Engineer: A phenylalanine on a loop of streptothricin hydrolase stands out at this site, among acidic residues and glutamines. I have a 64-residue minibinder for that surface.

The target sequence is: MEKKALLIIDVQVGMFIDDFPVHNGKQLLENIKQLISKARTTNTPIFFIQHNEPAGQQLEYGSKDWEIHPELLPSEVDMIIHKTTPDSFYNTPLEEELKKHSINQLVLTGIQTDLCVDTTTRRAFSMNYGLTLVSDAHSTYDSGDLIAQQIINHHNQVLSFFANTKKTSEIEF

The starting binder is: QKINTNLNERELKIAKKVAKYYEEALEEGYDKGEAVLKLPYVQRVYLIDLLERYLALKEKEANQ

Co-folded model of the target and the binder:
Amino acid sequence: MEKKALLIIDVQVGMFIDDFPVHNGKQLLENIKQLISKARTTNTPIFFIQHNEPAGQQLEYGSKDWEIHPELLPSEVDMIIHKTTPDSFYNTPLEEELKKHSINQLVLTGIQTDLCVDTTTRRAFSMNYGLTLVSDAHSTYDSGDLIAQQIINHHNQVLSFFANTKKTSEIEF
Amino acid sequence: QKINTNLNERELKIAKKVAKYYEEALEEGYDKGEAVLKLPYVQRVYLIDLLERYLALKEKEANQ
């Protein structure tokens, strides 16, 4: 029996600051809000992955930039999983909480396409989760000579080996 | 001389923003090491590279 959870990786205030905003950040937030709304309609569990940095760094625990983006309106029933590496499972209670909810299917969204989303996708595949990557609900930044949209397009292709790829409009919980 | 000071137009635009962040942190009393750790997490390594290249460029220009 398939039981799905929505994972929202590192969609935190610091990713959207005016001088260094994530690519297409407004549309990213709108797409994730649609996914949250769909998940709530079916009582599908929502997991917010929140990256913590050491004291003195941008995403230190408790800083403004560290906060989950307020437009996503986390609920008391949602799970918040703190991590310190790109791998959402490494030294976190994520697998324990997924098992507690009998989750075997993950719907993946968030930031960065080529770091935390990539790492978490590949890790979850190896742990035998069924995966859907929401092709228009992850994003990143320019990286040297690579434009953010090229990185996104590339990863949608490469990660299709590990996950079904669907647009926000095609997602059902 | 190991630092590449050739910044294209896009890199230069970003480097100026990073330098602004860095200089503001220094004005607030952070030392150099602390100031670079305030840079946005997701691009920090890239932004530090651009900052170092930009500061080297400005130093080179000042010595001409």

Analyst: That residue is target Phe20, and binder helices 1 and 3 both lie against it. Helix 3 also reaches target Glu53 and Tyr141. All structures and outcomes here are computed predictions, and real binding may differ.

Engineer: Each variant is built on the best design so far, the incumbent. Is binder Arg10→Thr better, worse or the same for binding?

Analyst: About the same, by prediction. In helix 1, Arg10 forms a salt bridge with target Asp142 and a hydrogen bond to the Gly144 backbone. Threonine makes no lasting contact, which suggests those links add little. The starting design stays.

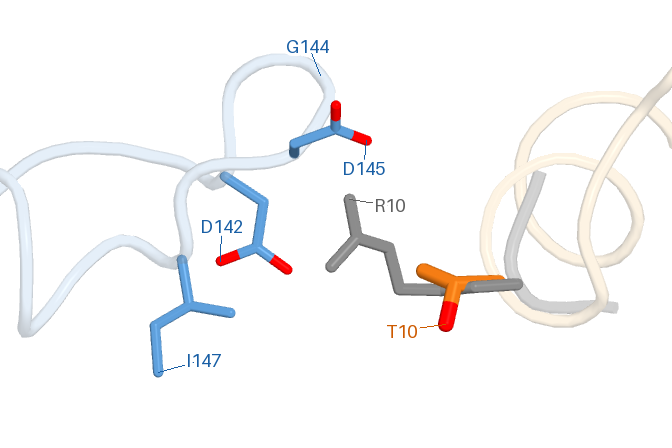
Arg10→Thr is shown with the old side chain gray, the new one orange, and target Asp142, Gly144, Asp145 and Ile147 blue. Here and below, any dashes link polar atoms that lie close in one sampled model; some don't hold up in repeat predictions, and the text doesn't count them.

Engineer: Does Arg10→Phe with Gln43→Phe give the target a stronger partner?

Analyst: No, a weaker one is predicted. Gln43, in helix 3, rests against target Tyr141 and hydrogen-bonds to the Asp142 backbone. Phenylalanine cannot reproduce the polar links of either original residue, but the variant has no reliable placement, so the cause stays open.

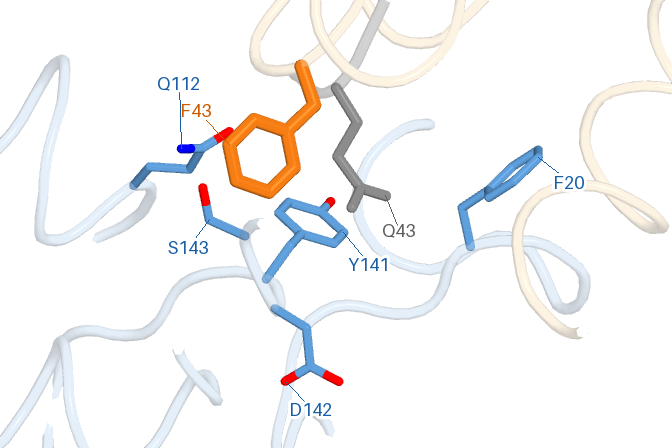
Gln43→Phe is shown with target Phe20, Tyr141 and Asp142.

Engineer: Which describes Leu47→His, a stronger binder or a weaker one?

Analyst: A stronger binder in the model, and it becomes the incumbent. Leu47, in helix 3, lies against target Phe20, whereas histidine hydrogen-bonds to the Asp142 backbone. A polar ring may suit this border between aromatic and polar surfaces. Binder Tyr21 also gains a hydrogen bond to target Asp19, while binder Val42 loses some packing.

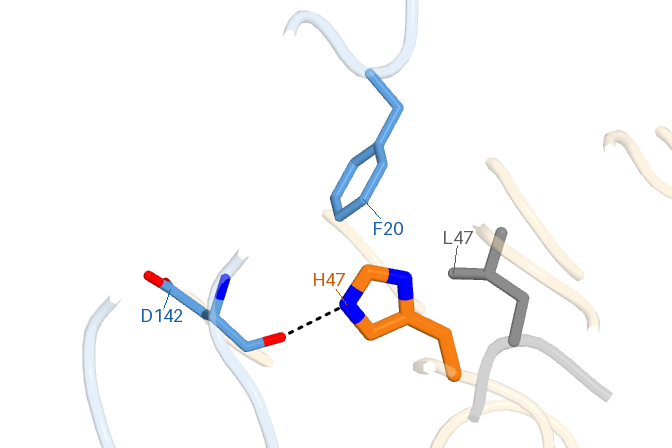
Leu47→His is shown with target Phe20 and Asp142.

Engineer: Is Lys38→Asn with Val42→Glu better than the new incumbent, worse or the same?

Analyst: Far worse, as computed. Lys38, in helix 2, hydrogen-bonds to the backbone of target Gly56, and Val42, in helix 3, sits against target Tyr141. The variant's position is uncertain. Putting a charge against that aromatic surface is plausibly costly, though neither substitution is tested alone.

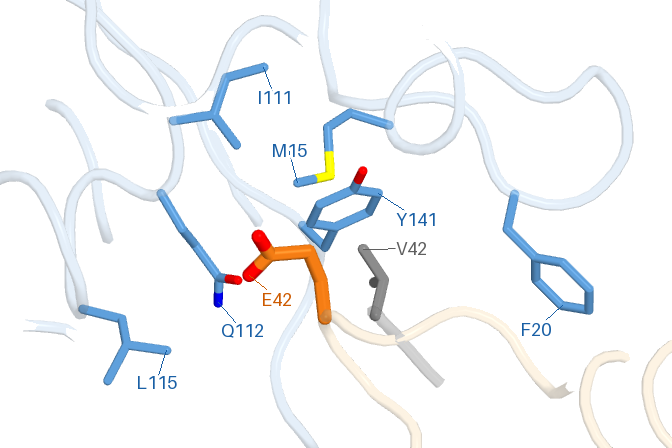
Val42→Glu is shown with target Met15, Phe20, Gln112 and Tyr141.

Engineer: Does Arg10→Gln make a stronger partner?

Analyst: No, an equivalent one is expected, so arginine stays. Its salt bridge and packing with target Asp142 give way to a neutral hydrogen bond with the same residue. As with threonine, the positive charge appears dispensable.

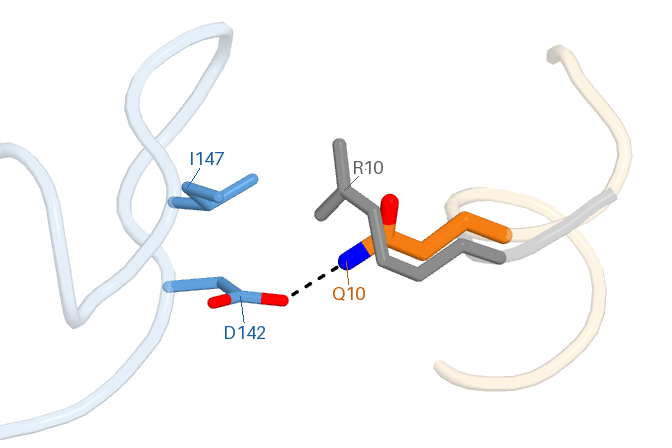
Arg10→Gln is shown with target Asp142 and Ile147.

Engineer: Is Lys38→Val with Pro40→Met a stronger binder or a weaker one?

Analyst: A much weaker one, by prediction. Pro40, in the loop before helix 3, nestles against target Ile17, and valine lacks the amine that Lys38 offers target Gly56. No dependable arrangement emerges. Proline's rigidity may help position helix 3, but that is an inference from a paired change.

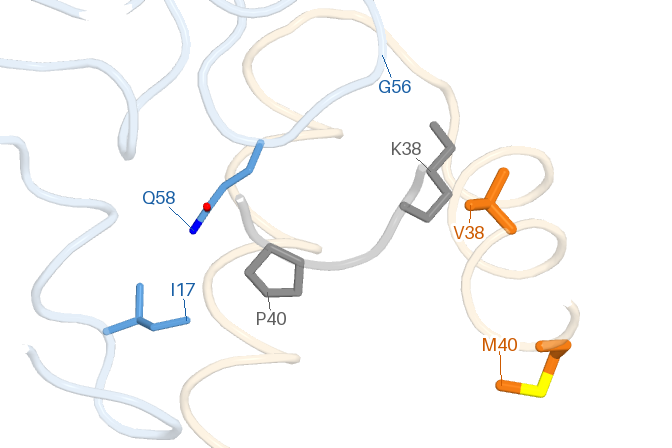
Pro40→Met and Lys38→Val are laid onto the earlier design's pose, with target Ile17, Gly56 and Gln58.

Engineer: How does Gly33→Glu with Tyr46→Thr compare: better, worse or the same?

Analyst: Better in the prediction, and both substitutions carry forward. Position 33, in helix 2, has no persistent target contact either way. Tyr46, in helix 3, spreads across target Gln112, Asp114, Tyr141 and Ser143, hydrogen-bonding to Asp114 and Thr140. Threonine simply hydrogen-bonds to Gln112. The smaller residue may fit more easily, or glutamate may steady the helix better than flexible glycine.

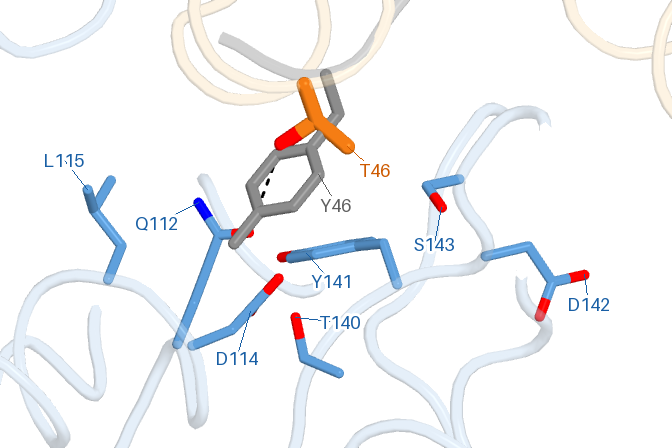
Tyr46→Thr is shown with target Gln112, Asp114, Thr140 and Tyr141.

Engineer: Would Lys20→Tyr with Lys38→Arg give the target a stronger partner?

Analyst: No, a weaker one, as modelled. Binder Lys20, in helix 1, only grazes target Asp19, and tyrosine finds no stable contact. Arginine preserves the bond to the target's Gly56 backbone. Binder Arg10 and Glu11 lose some packing, but the contacts at the substituted positions hardly explain the decline.

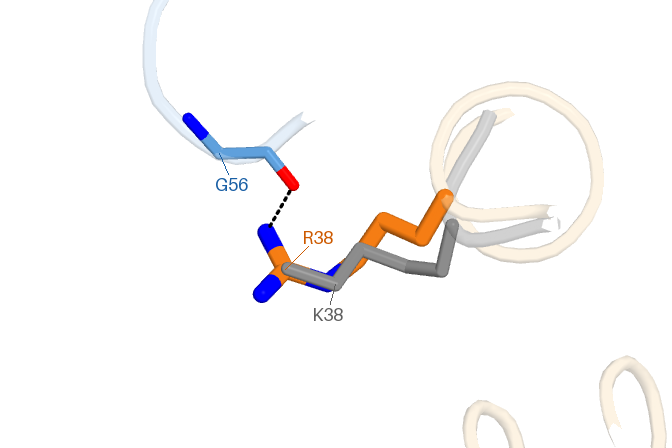
Lys38→Arg is shown with target Gly56.

Engineer: Stronger or weaker for Tyr21→Ser with Tyr41→Thr?

Analyst: Far weaker is the prediction. Tyr21, in helix 1, leans on target Asp19 and hydrogen-bonds to it. Tyr41, in helix 3, fits among target Met15, His51, Glu53 and Leu59, with its backbone bonded to Gln58. The variant cannot be placed with confidence. Short hydroxyl side chains probably cannot fill in for these rings, though either loss could dominate.

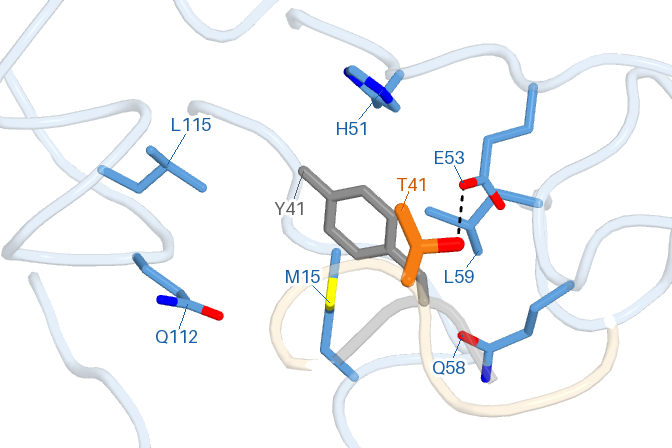
Tyr41→Thr is shown with target Met15, His51, Glu53 and Leu59.

Engineer: Is Arg44→Glu better, worse or the same?

Analyst: Far worse in the model. Arg44, in helix 3, makes a salt bridge with target Glu53 and a hydrogen bond to Gln57. The variant has no trustworthy bound structure, but reversing the charge would presumably turn attraction to Glu53 into repulsion.

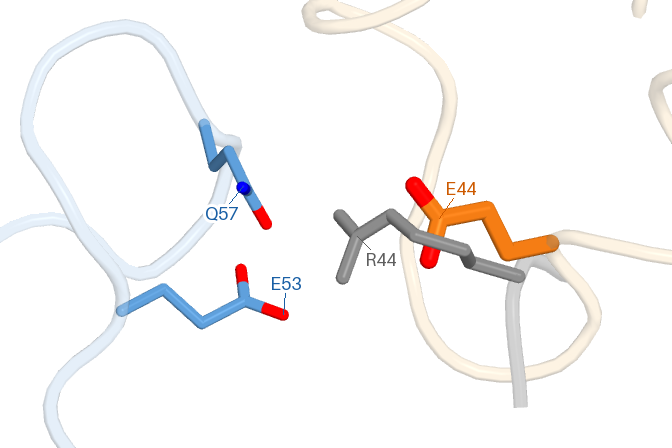
Arg44→Glu is shown with target Glu53 and Gln57.

Engineer: Does Val18→Ile with Lys38→Glu make a stronger partner?

Analyst: No, a computed equivalent, so the incumbent stands. In helix 1, isoleucine meets target Phe20 as valine does. Glu38 loses the hydrogen bond to target Gly56 and only brushes it. That bond looks expendable, unless gains such as binder Pro40 reaching target Phe20 offset its loss.

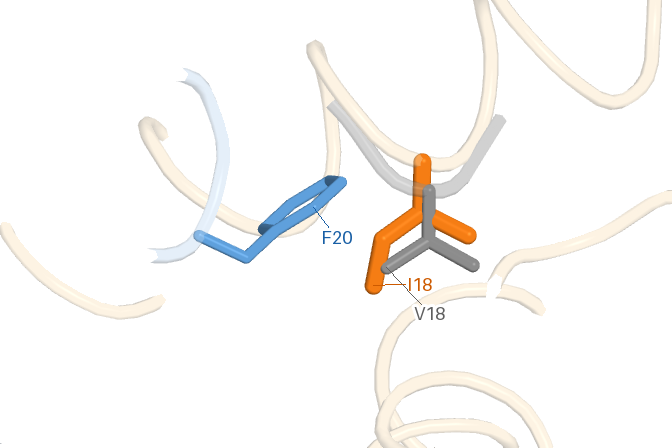
Val18→Ile is shown with target Phe20.

Engineer: Which fits Glu11→His with Tyr21→Glu, stronger or weaker?

Analyst: Much weaker, by prediction. Glu11, in helix 1, touches target Gly144 and sits near the like charge of Asp145. Histidine removes that pairing and hydrogen-bonds to target Asp142 and the Gly144 backbone. Glu21, however, loses tyrosine's hold on target Asp19, and binder Lys17 loses its bond to the Asp19 backbone. An acid facing an acid may outweigh the gains, although the substitutions are not separated.

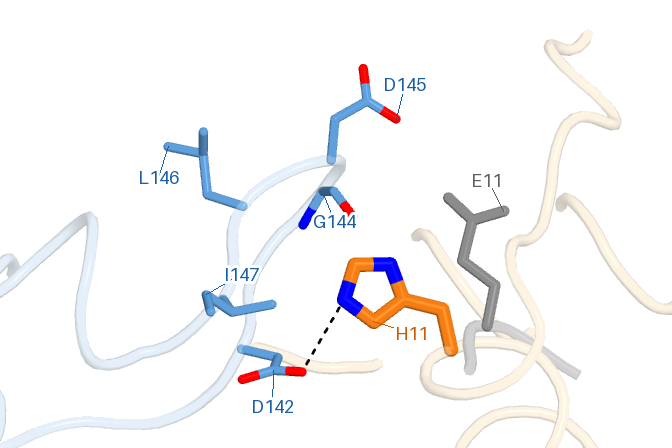
Glu11→His is shown with target Asp142, Gly144 and Asp145.

Engineer: Is Arg10→Val with Thr46→Leu better, worse or the same?

Analyst: Worse, as computed. Valine gives up arginine's bonds to the target backbone at Ser143 and Gly144, and merely skims Asp142. Leucine cannot make threonine's hydrogen bond to target Gln112. Since position 10 tolerates threonine and glutamine, suspicion leans toward Leu46, without clearing valine.

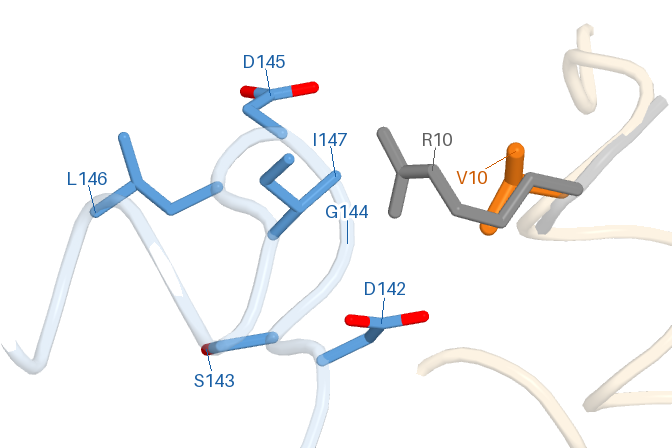
Arg10→Val is shown with target Asp142, Ser143, Gly144 and Ile147.

Engineer: Does the target get a stronger partner from Leu37→Arg with Val45→Met?

Analyst: No, a weaker one is expected. Position 37, in helix 2, goes from light contact with target Gln57 to a hydrogen bond through its own backbone. Position 45, in helix 3, stays against target Leu115. Meanwhile binder Arg44 loses its bond to Gln57, and binder His47, which touches target Phe20 in the incumbent, leaves it. The longer side chains may disturb their neighbours.

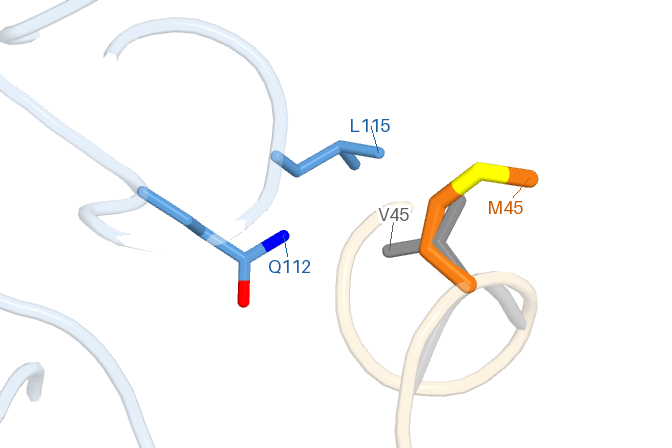
Val45→Met is shown with target Gln112 and Leu115.

Engineer: Is Ile14→Met with Val45→Arg a stronger binder or a weaker one?

Analyst: A weaker one in the model. Met14, in helix 1, settles against target Phe20, which isoleucine scarcely reaches, but Arg45 loses valine's contact with target Leu115. A long charged side chain may be a poor match for that nonpolar spot, though methionine could share the blame.

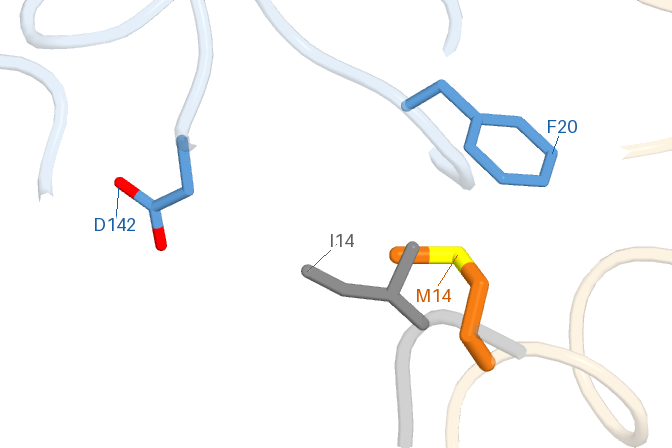
Ile14→Met is shown with target Phe20 and Asp142.

Engineer: And Arg44→Gln: better, worse or the same?

Analyst: Far worse, by prediction. Glutamine keeps neither the salt bridge to target Glu53 nor the hydrogen bond to Gln57. Because a neutral replacement also fares badly, repulsion alone is unlikely to explain the glutamate result. The position seems to need arginine's positive charge, its reach, or both.

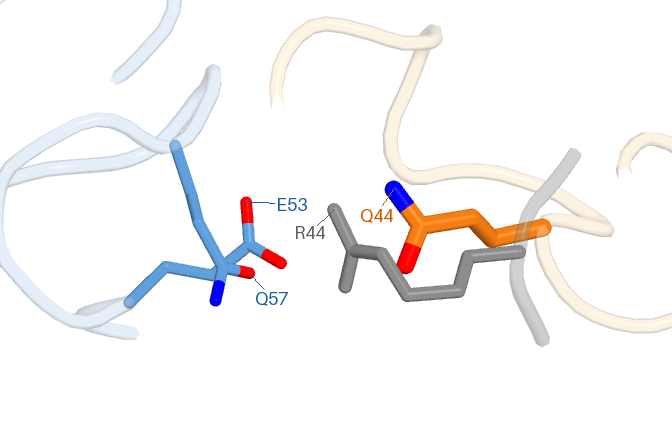
Arg44→Gln is shown with target Glu53 and Gln57.

Engineer: Does Lys20→Asn with Gln43→Ala give a stronger partner?

Analyst: Yes, a stronger one is predicted, and it becomes the incumbent. Binder position 20 loses its faint contact with target Asp19. Gln43 now lies against target Phe20, and alanine keeps that contact with less bulk. Binder Lys17 gains packing with target Asp19, and binder Pro40 with Phe20, although binder His47 loses its bond to target Asp142. Alanine may let the surfaces settle closer, but asparagine could contribute too.

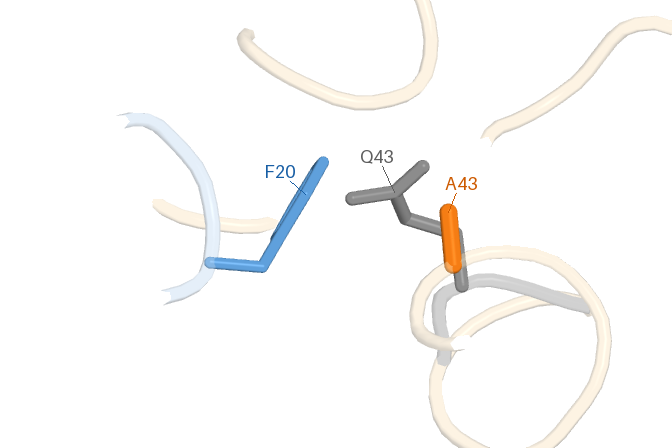
Gln43→Ala is shown with target Phe20.

Engineer: Which describes Val45→Gln with Thr46→Tyr, stronger or weaker?

Analyst: Far weaker, as modelled. Gln45 loses valine's light touch on target Gln112 and Leu115, and Tyr46 trades the Gln112 hydrogen bond for contact with target Gly144. Binder Lys17 and Tyr21 also lose their bonds to target Asp19, suggesting that the pair shifts the wider interface.

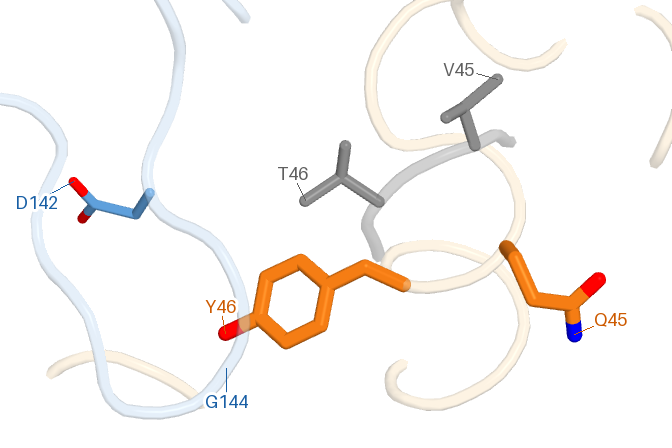
Thr46→Tyr and Val45→Gln are shown with target Asp142 and Gly144, the old binder laid onto the new pose.

Engineer: Which design is best overall?

Analyst: The one carrying Lys20→Asn, Gly33→Glu, Gln43→Ala, Tyr46→Thr and Leu47→His. Its predicted binding is far better than the start's, and its interface is modelled with confidence.

Its sequence is: QKINTNLNERELKIAKKVANYYEEALEEGYDKEEAVLKLPYVARVTHIDLLERYLALKEKEANQ

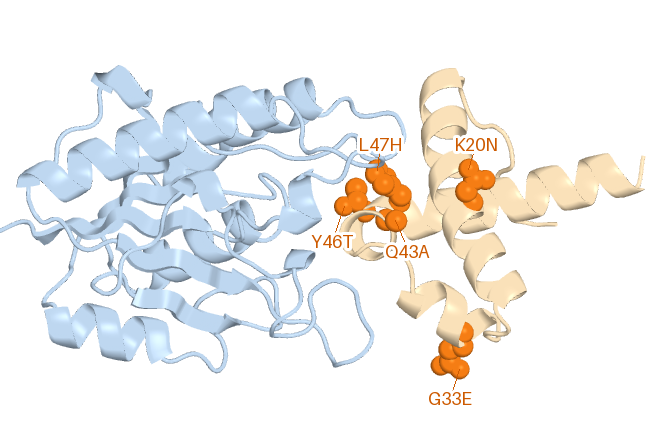
The final complex is shown with the target pale blue, the binder pale orange, and side chains that differ from the start as orange spheres.

Engineer: What does this target want from a binder?

Analyst: Most clearly, the predictions favor arginine at binder position 44, facing target Glu53 and Gln57. They also favor enclosing target Phe20 with binder Lys17, Val18, Tyr21, Pro40, Val42, Ala43 and His47. Histidine's advantage over leucine is seen in isolation, although its initial hydrogen bond does not persist.

Paired substitutions give less certain support to tyrosine at 21 for target Asp19, tyrosine at 41 against target His51 and Leu59, proline at 40, and compact nonpolar residues at 42 and 45. The same caution applies to a small residue at 43 and a small hydrogen-bonding one at 46, facing target Gln112. Binder positions 10 and 38 appear more forgiving.

The predictions favor avoiding glutamate or glutamine at 44 and, more tentatively, acids at 21 or 42, short side chains in place of the interface tyrosines at 21 and 41, and added bulk at 43, 45 or 46.